Tuning a minibinder against a MaoC-like domain-containing protein

One arginine stands out on the target, a MaoC-like domain-containing protein: it sits in a loop where two helices and a loop of the starting binder all meet it. The binder is an 86-residue minibinder. All structures and binding outcomes here are computed predictions, not laboratory measurements.

Target sequence: MSSRRFESAAKLAATEGEELGPGDWFTVSQDVIDRFADATGDRQWIHVDVERAAREAPGGTTIAHGMLTLSLLGTLQPTVYTVGAGRIVNVGANRLRFLNPVPAGARVRSREVVRSAEHSKGGLRVTSEVTVEIEGATRPALVAEIVFLYFDGAGT

Starting binder sequence: GLDDVDWASLDFDELVNLAIENSDDPEGFKKFVEKNRDYLLDLAIDDVFDESLPKEERRRLRIEFFNRLQLLAVLDKENGGAIPKI

Backbone model:
């Protein structure tokens, strides 16, 4: 699968209602989970204690943090599309739902649909719905309505 | 066993009862569900019990939700009756 390239945010916005993706699979290894745990201080046993999870977790594995799965959009989204532009501001998310745990070693990928776009002074605010799916699962890991503000401009 | 279950036919209460019956601590699991019912319904709200979906999809969603219930019950017990952020 190849990522779509949009020459501008306006071209991205023109896809409103169209499903973009899926992107490439990414393996959520225990090493990735452990590094996120170290960075955030969230070392709950269900994320980092492989031996305990094997004994005590119903699925027999550790799981990724929900917030790690959201944070992976930084590597997942470019496998769905890129936008040729000047500056991009991550505004945030209007909603976020964690729907399904991601087991250590599972693969994830994202899909995205532009829901709306509005002009703001000098930029284009694009609201999209992102779905992060888990290989072999029916329920996605998460669904979020994310917001980016794109500025075309050169050399500002 | 669980191999025999007609997952696609189960409503929320039937699925929860199945999870209770198949847990290591049915009484504790039952208390967990009673305390957290609205939260657990919210987790399932958009798709798990959507009867318009194809039967095999409904089956898989209910199995996945069942597995999540089992995980949440284990985590609730470990944290003195508080579901941790995961």
């Amino acid at each position: 699968m190849s990522s779509r390239r949009f020459e501008s945010a306006a071209k991205l916005a023109a896809t409103e209602g169209e499903e973009l993706g899926p992107g490439d699979w990414f393996t959520v290894s225990q090493d990735v989970i452990d590094r996120f745990a170290d960075a955030t201080g969230d070392r709950q046993w269900i994320h980092v204690d492989v031996e305990r999870a094997a004994r005590e977790a119903p699925g027999g594995t550790t799981i990724a943090h929900g917030m790690l799965t959201l944070s992976l959009l930084g590597t997942l989204q470019p496998t769905v599309y890129t936008v040729g532009a000047g500056r991009i501001v991550n505004v945030g998310a209007n909603r976020l739902r964690f729907l399904n745990p991601v087991p250590a070693g599972a693969r994830v990928r994202s899909r995205e649909v532009v829901r709306s776009a509005e002009h703001s002074k000098g930029g284009l605010r694009v609201t999209s719905e992102v779905t992060v799916e888990i290989e072999g699962a029916t329920r996605p890991a998460l669904v979020a309505e994310i917001v980016f503000l794109y500025f075309d401009g050169a050399g500002t | 066993g669980l191999d025999d279950v007609d997952w696609a036919s189960l409503d929320f209460d039937e699925l929860v009862n199945l999870a209770i019956e198949n847990s290591d601590d049915p009484e504790g699991f039952k208390k967990f569900v009673e305390k957290n019912r609205d939260y657990l319904l919210d987790l399932a709200i958009d798709d798990v019990f959507d009867e318009s979906l194809p039967k095999e999809e409904r089956r898989r969603l209910r199995i996945e939700f069942f597995n999540r219930l089992q995980l949440l019950a284990v985590l609730d017990k470990e944290n003195g009756g508080a579901i941790p952020k995961i």

That arginine is the target's Arg139. The site also includes Arg97 on a strand, Trp45, Ile46 and Arg52 in helices, and Pro58 and Pro101 in loops. Each candidate is made from the best design so far and compared with it.

1. Ile86Ser changes the binder's C-terminal residue, which rests against the target's His47 and Ile63 and shares a backbone-to-backbone hydrogen bond with Gly66. Does the substitution help predicted binding, hurt it, or leave it alone? Result: It hurts. The candidate cannot be placed on the target with confidence, so its new contacts are unknown. A small polar serine probably cannot replace the nonpolar packing of isoleucine. Ile86 stays.

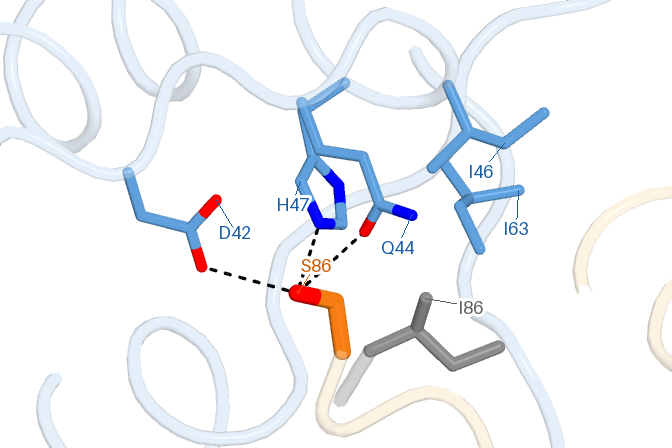
Ile86Ser, with the old side chain in gray, the new one in orange, and target residues including His47 and Ile63 in blue. Throughout, dashed lines are the polar contacts of just the one model drawn; the discussion ignores those that don't recur across predictions.

2. Asp47Glu lengthens a binder loop residue that lies against the target's Arg139 and forms a salt bridge with it. Is this expected to weaken binding? Result: Yes, by a large margin. No reliable bound arrangement emerges. Both side chains are negative, so the likely problem is geometry: an extra methylene may carry the carboxylate past the spot where it pairs well with the arginine. Asp47 is retained.

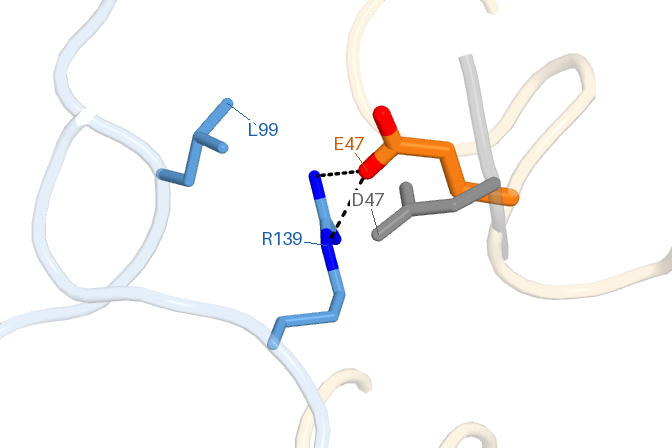
Asp47Glu beside the target's Leu99 and Arg139.

3. Glu78Asp shortens a side chain in the binder's third helix that forms a salt bridge with the target's Arg52 and sits near the like-charged Glu56. Is predicted binding gained or reduced? Result: Gained. Asp78 keeps the salt bridge and adds a hydrogen bond to the target's Trp45. The shorter reach seems to put the carboxylate where it can serve both partners. This candidate becomes the best design so far.

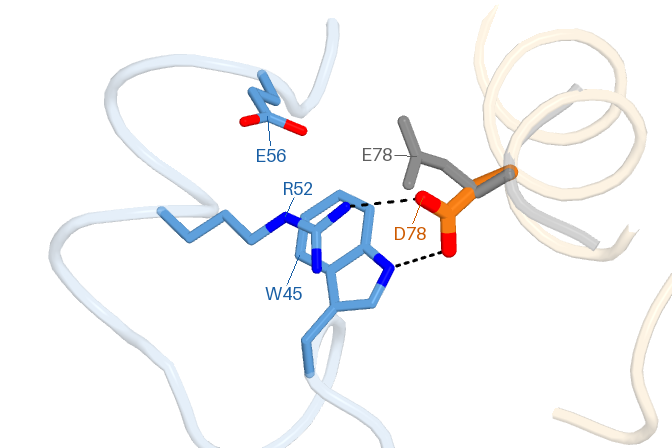
Glu78Asp with the target's Trp45, Arg52 and Glu56.

4. Arg60Gln and Ala73Phe come together in the binder's third helix. Arg60 only grazes the target's Thr138, and Ala73 has no lasting contact with the target. After these substitutions, how well is the binder expected to bind? Result: Probably better than before. Gln60 settles against Thr138, while Phe73 finds no steady partner on the target. A shorter, neutral side chain may fit better beside the threonine, but the phenylalanine could also act within the binder, so neither can claim the credit alone. Both are carried forward.

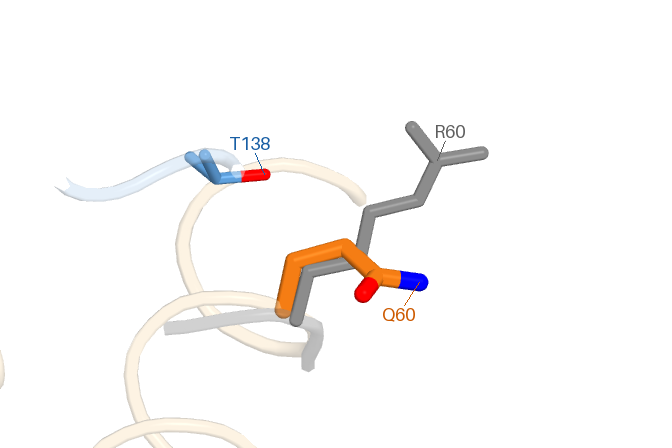
Arg60Gln next to the target's Thr138.

5. Asp42Trp is paired with Pro84Thr. Asp42, in the binder's second helix, holds the target's Arg97 through a salt bridge and a backbone hydrogen bond; Pro84, in the binder's tail, brushes the target's Gln44. Does the pair strengthen modelled binding? Result: No, it gets much weaker. Trp42 keeps the backbone bond and lies against Arg97, but cannot form the salt bridge. Thr84 still only brushes Gln44, and the binder's Ile86 picks up contact with the target's Ile63. Aromatic packing may be a poor exchange for a charge pair, though losing proline could also loosen the tail. Neither substitution is kept.

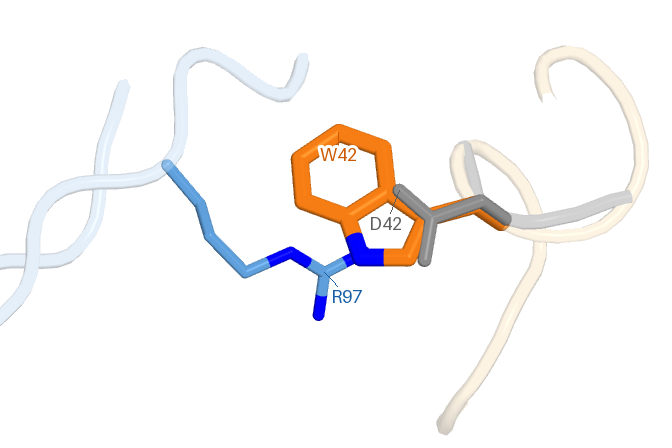
Asp42Trp beside the target's Arg97.

6. Asp76Ser removes a charge from the binder's third helix, at a position with no persistent target contact. How would you rate it for predicted binding: helpful, harmful or neutral? Result: Neutral. Ser76 does not engage the target either, which suggests that this charge matters little to the interface. The best design so far keeps Asp76.

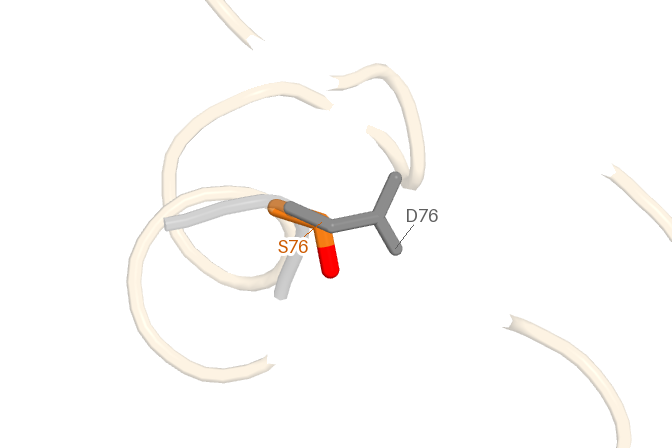
Asp76Ser, with no target residue near enough to be drawn.

7. Asp3Glu lengthens an acidic residue in the binder's N-terminal loop, where it has no regular partner on the target. Does it weaken computed binding? Result: No, binding looks unaffected. Glu3 also stays out of the interface, so the added length probably has no contact to disturb, unlike the same exchange at binder position 47. Asp3 remains.

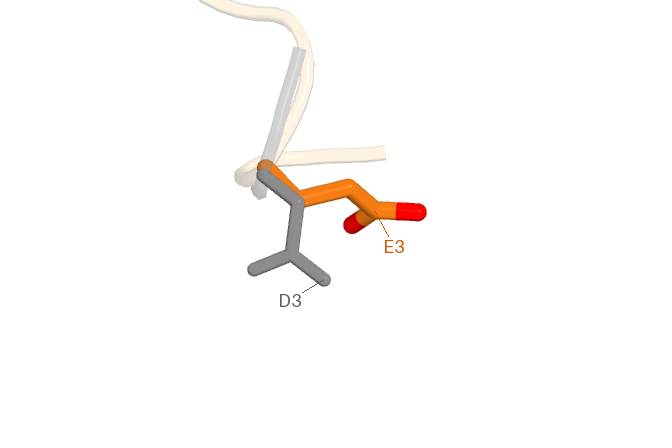
Asp3Glu, with no target residue within drawing distance.

8. Leu75Lys replaces a leucine in the binder's third helix that nestles against the target's Trp45 and Ile46. Is binding predicted to be gained or reduced? Result: Reduced, and greatly. The candidate has no dependable bound pose from which to read contacts. Lysine probably brings a charge onto a nonpolar patch, where it would have to give up surrounding water for little return. Leu75 stays.

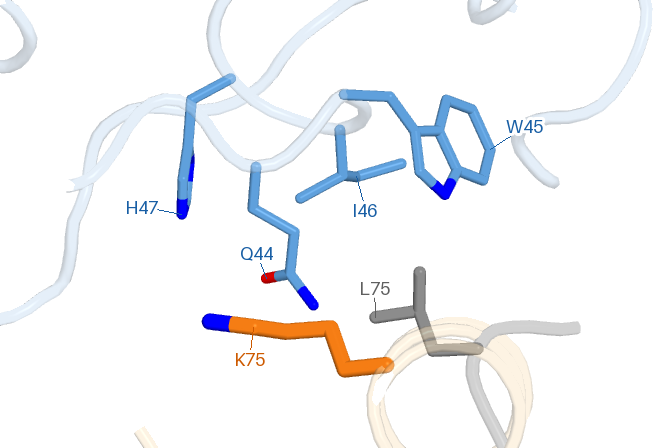
Leu75Lys with the target's Gln44, Trp45, Ile46 and His47.

9. Leu61Ser arrives with Lys85Glu. Leu61, in the binder's third helix, leans on the target's Thr138 and Arg139, while Lys85, in the tail, makes a backbone hydrogen bond to the target's Gln44. How well is this candidate expected to bind? Result: Probably far less well than before. Ser61 still touches Arg139 but no longer Thr138, and the binder's Asp47 stops packing against Arg139. Glu85 preserves the backbone bond. Thinner packing around the target's arginine loop is a plausible cause, although the charge reversal in the tail may contribute. Both substitutions are dropped.

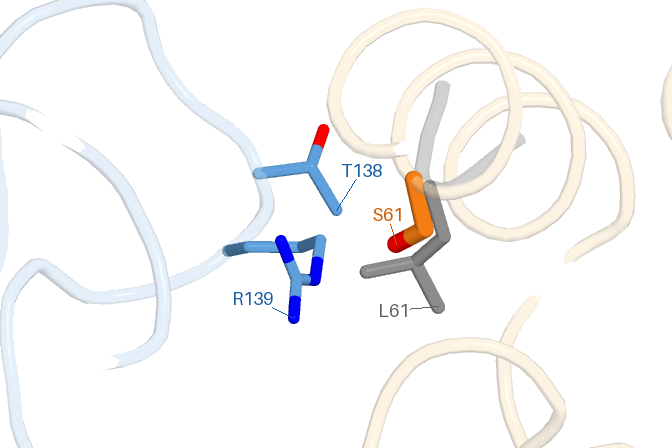
Leu61Ser beside the target's Thr138 and Arg139.

10. Trp7Phe puts a smaller aromatic ring in a loop near the binder's N-terminus, where the tryptophan makes no sustained target contact. Does it strengthen predicted binding? Result: No, binding stays about the same. Phe7 likewise has no steady contact, and it may be able to fill whatever role tryptophan has within the binder. Trp7 is retained.

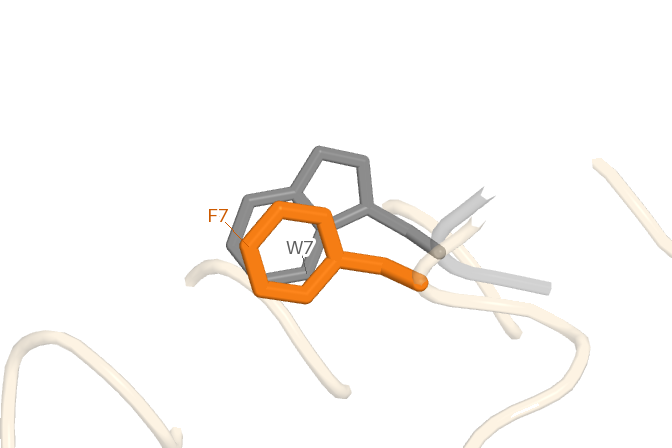
Trp7Phe, with no target residue close enough to show.

11. Arg68Tyr alters the binder's third helix. Arg68 hydrogen bonds to the backbone of the target's Phe98 and Leu99, rests on Pro101, and lies near the positive Arg139. Does the substitution help, hurt or make no difference to modelled binding? Result: It helps. Tyr68 keeps the contact with Pro101 and gives up the hydrogen bonds. Removing the repulsion with Arg139 probably outweighs that loss, and aromatic rings generally sit well against proline. Tyr68 joins the best design so far.

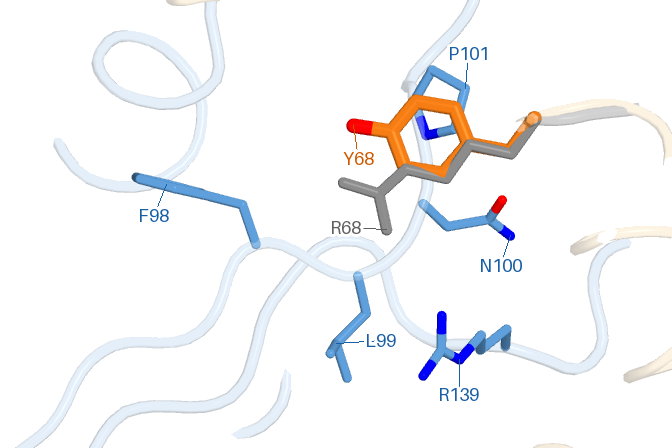
Arg68Tyr with the target's Phe98, Leu99, Asn100, Pro101 and Arg139.

12. Asp42Gln and Glu64Asn turn two binder acids into amides. Asp42 has its salt bridge and backbone bond to the target's Arg97. Glu64, in the third helix, hydrogen bonds to the target's Asn100 and to the backbone of Thr138 and Arg139, and lies against Ala137 and Thr138. Is the pair predicted to weaken binding? Result: Yes, severely. Gln42 retains only the backbone bond, and Asn64 only the bond to Asn100. Asparagine is probably too short to reach the Thr138 loop. Both candidates that remove the charge at position 42 fare badly, which suggests that it matters, but each carries a second substitution. The two acids stay.

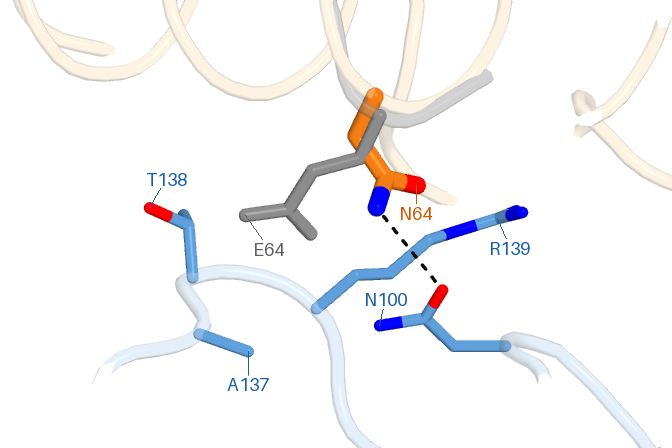
Glu64Asn among the target's Asn100, Ala137, Thr138 and Arg139.

13. Lys85Ile puts a nonpolar side chain in the binder's tail, where lysine makes a backbone hydrogen bond to the target's Gln44. Is computed binding gained or reduced? Result: Neither; it is essentially unchanged. Ile85 makes the same bond, as glutamate does, probably because a main-chain contact depends little on the side chain. The positive charge appears dispensable, though that does not show a negative one to be harmless. Lys85 remains.

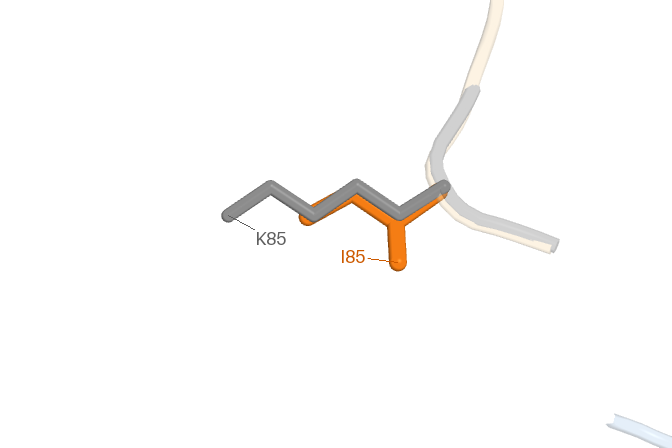
Lys85Ile, with no target residue near enough to appear.

14. Leu71Ile is combined with Ile86Phe. Leu71, in the binder's third helix, touches the target's Ile46, Pro58 and Pro101. In the best design so far, the binder's Ile86 is held by its backbone bond to the target's Gly66. How well should this candidate bind in the prediction? Result: Probably much less well than before. Ile71 keeps both prolines but loses Ile46, while Phe86 keeps the backbone bond and reaches the target's Met67. Elsewhere, the binder's Asp42 loses its backbone bond to Arg97, and its Asp47 and Leu75 stop packing against Arg139 and Trp45, respectively. Such scattered losses suggest that the binder shifts, and either new shape could be responsible. Neither is kept.

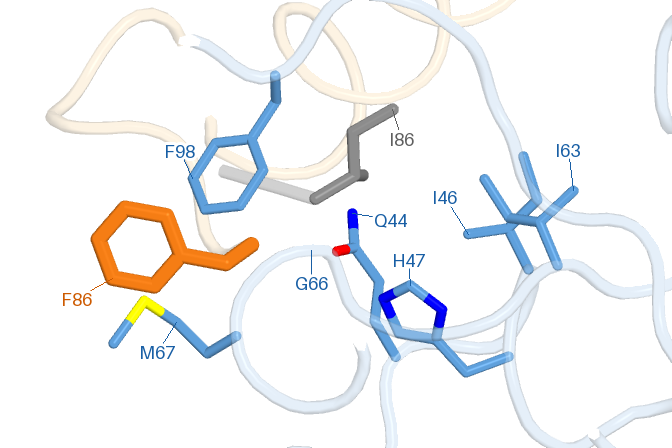
Ile86Phe with target residues including His47, Ile63, Gly66 and Met67.

15. Ile45Gly removes the side chain from a binder loop residue that just skims the target's Arg97. Does it strengthen predicted binding? Result: Yes, it does. Gly45 makes only glancing contact, now with the target's Arg139. The binder's Ala44 gains a backbone hydrogen bond to Arg139, and its Tyr68 comes to rest on the target's Asn100. In exchange, the binder's Asp46 loses a salt bridge to Arg97, and its Asp47 loses packing against Arg139. Glycine may free the loop to turn its backbone toward that arginine. The substitution is kept.

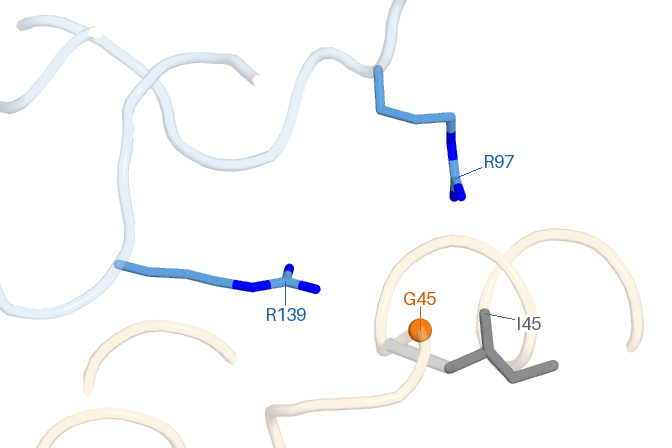
Ile45Gly near the target's Arg97 and Arg139.

The best design overall carries Ile45Gly, Arg60Gln, Arg68Tyr, Ala73Phe and Glu78Asp. It is predicted to bind far better than the starting design, and its interface is modelled with confidence.

Final binder sequence: GLDDVDWASLDFDELVNLAIENSDDPEGFKKFVEKNRDYLLDLAGDDVFDESLPKEERRQLRIEFFNYLQLLFVLDKDNGGAIPKI

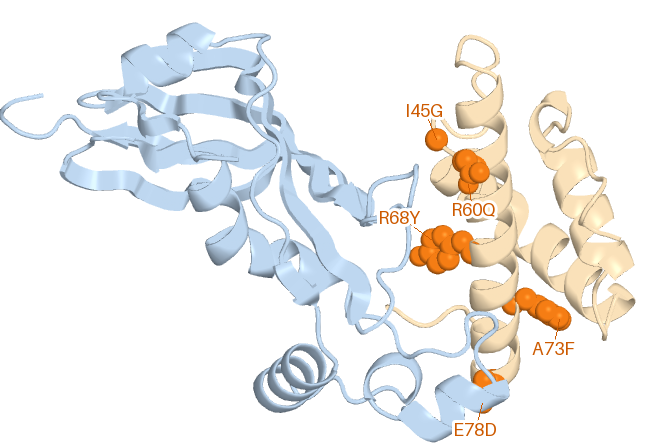
The whole final complex, with the target in pale blue, the binder in pale orange, and side chains that differ from the start as orange spheres.

What does this target want from a binder? Around its Arg139 loop, the predictions favor a short acid at binder position 47, glycine at 45, and tyrosine over arginine at 68. They also favor keeping Leu61 and Glu64 against that loop and Asp42 opposite the target's Arg97, although the evidence for these comes from paired substitutions. The binder's Gln60 and Phe73 are likewise supported only as a pair.

Across the target's Trp45, Ile46 and Pro58, the favored binder surface is nonpolar, made of Leu71, Val74 and Leu75, with Asp78 at its edge reaching the target's Trp45 and Arg52. The binder's tail attaches mainly through its backbone, yet does best with isoleucine at 86. The predictions argue against lysine at 75, serine at 86 and a longer acid at 47, and they call for care with even conservative substitutions wherever a side chain already fits closely.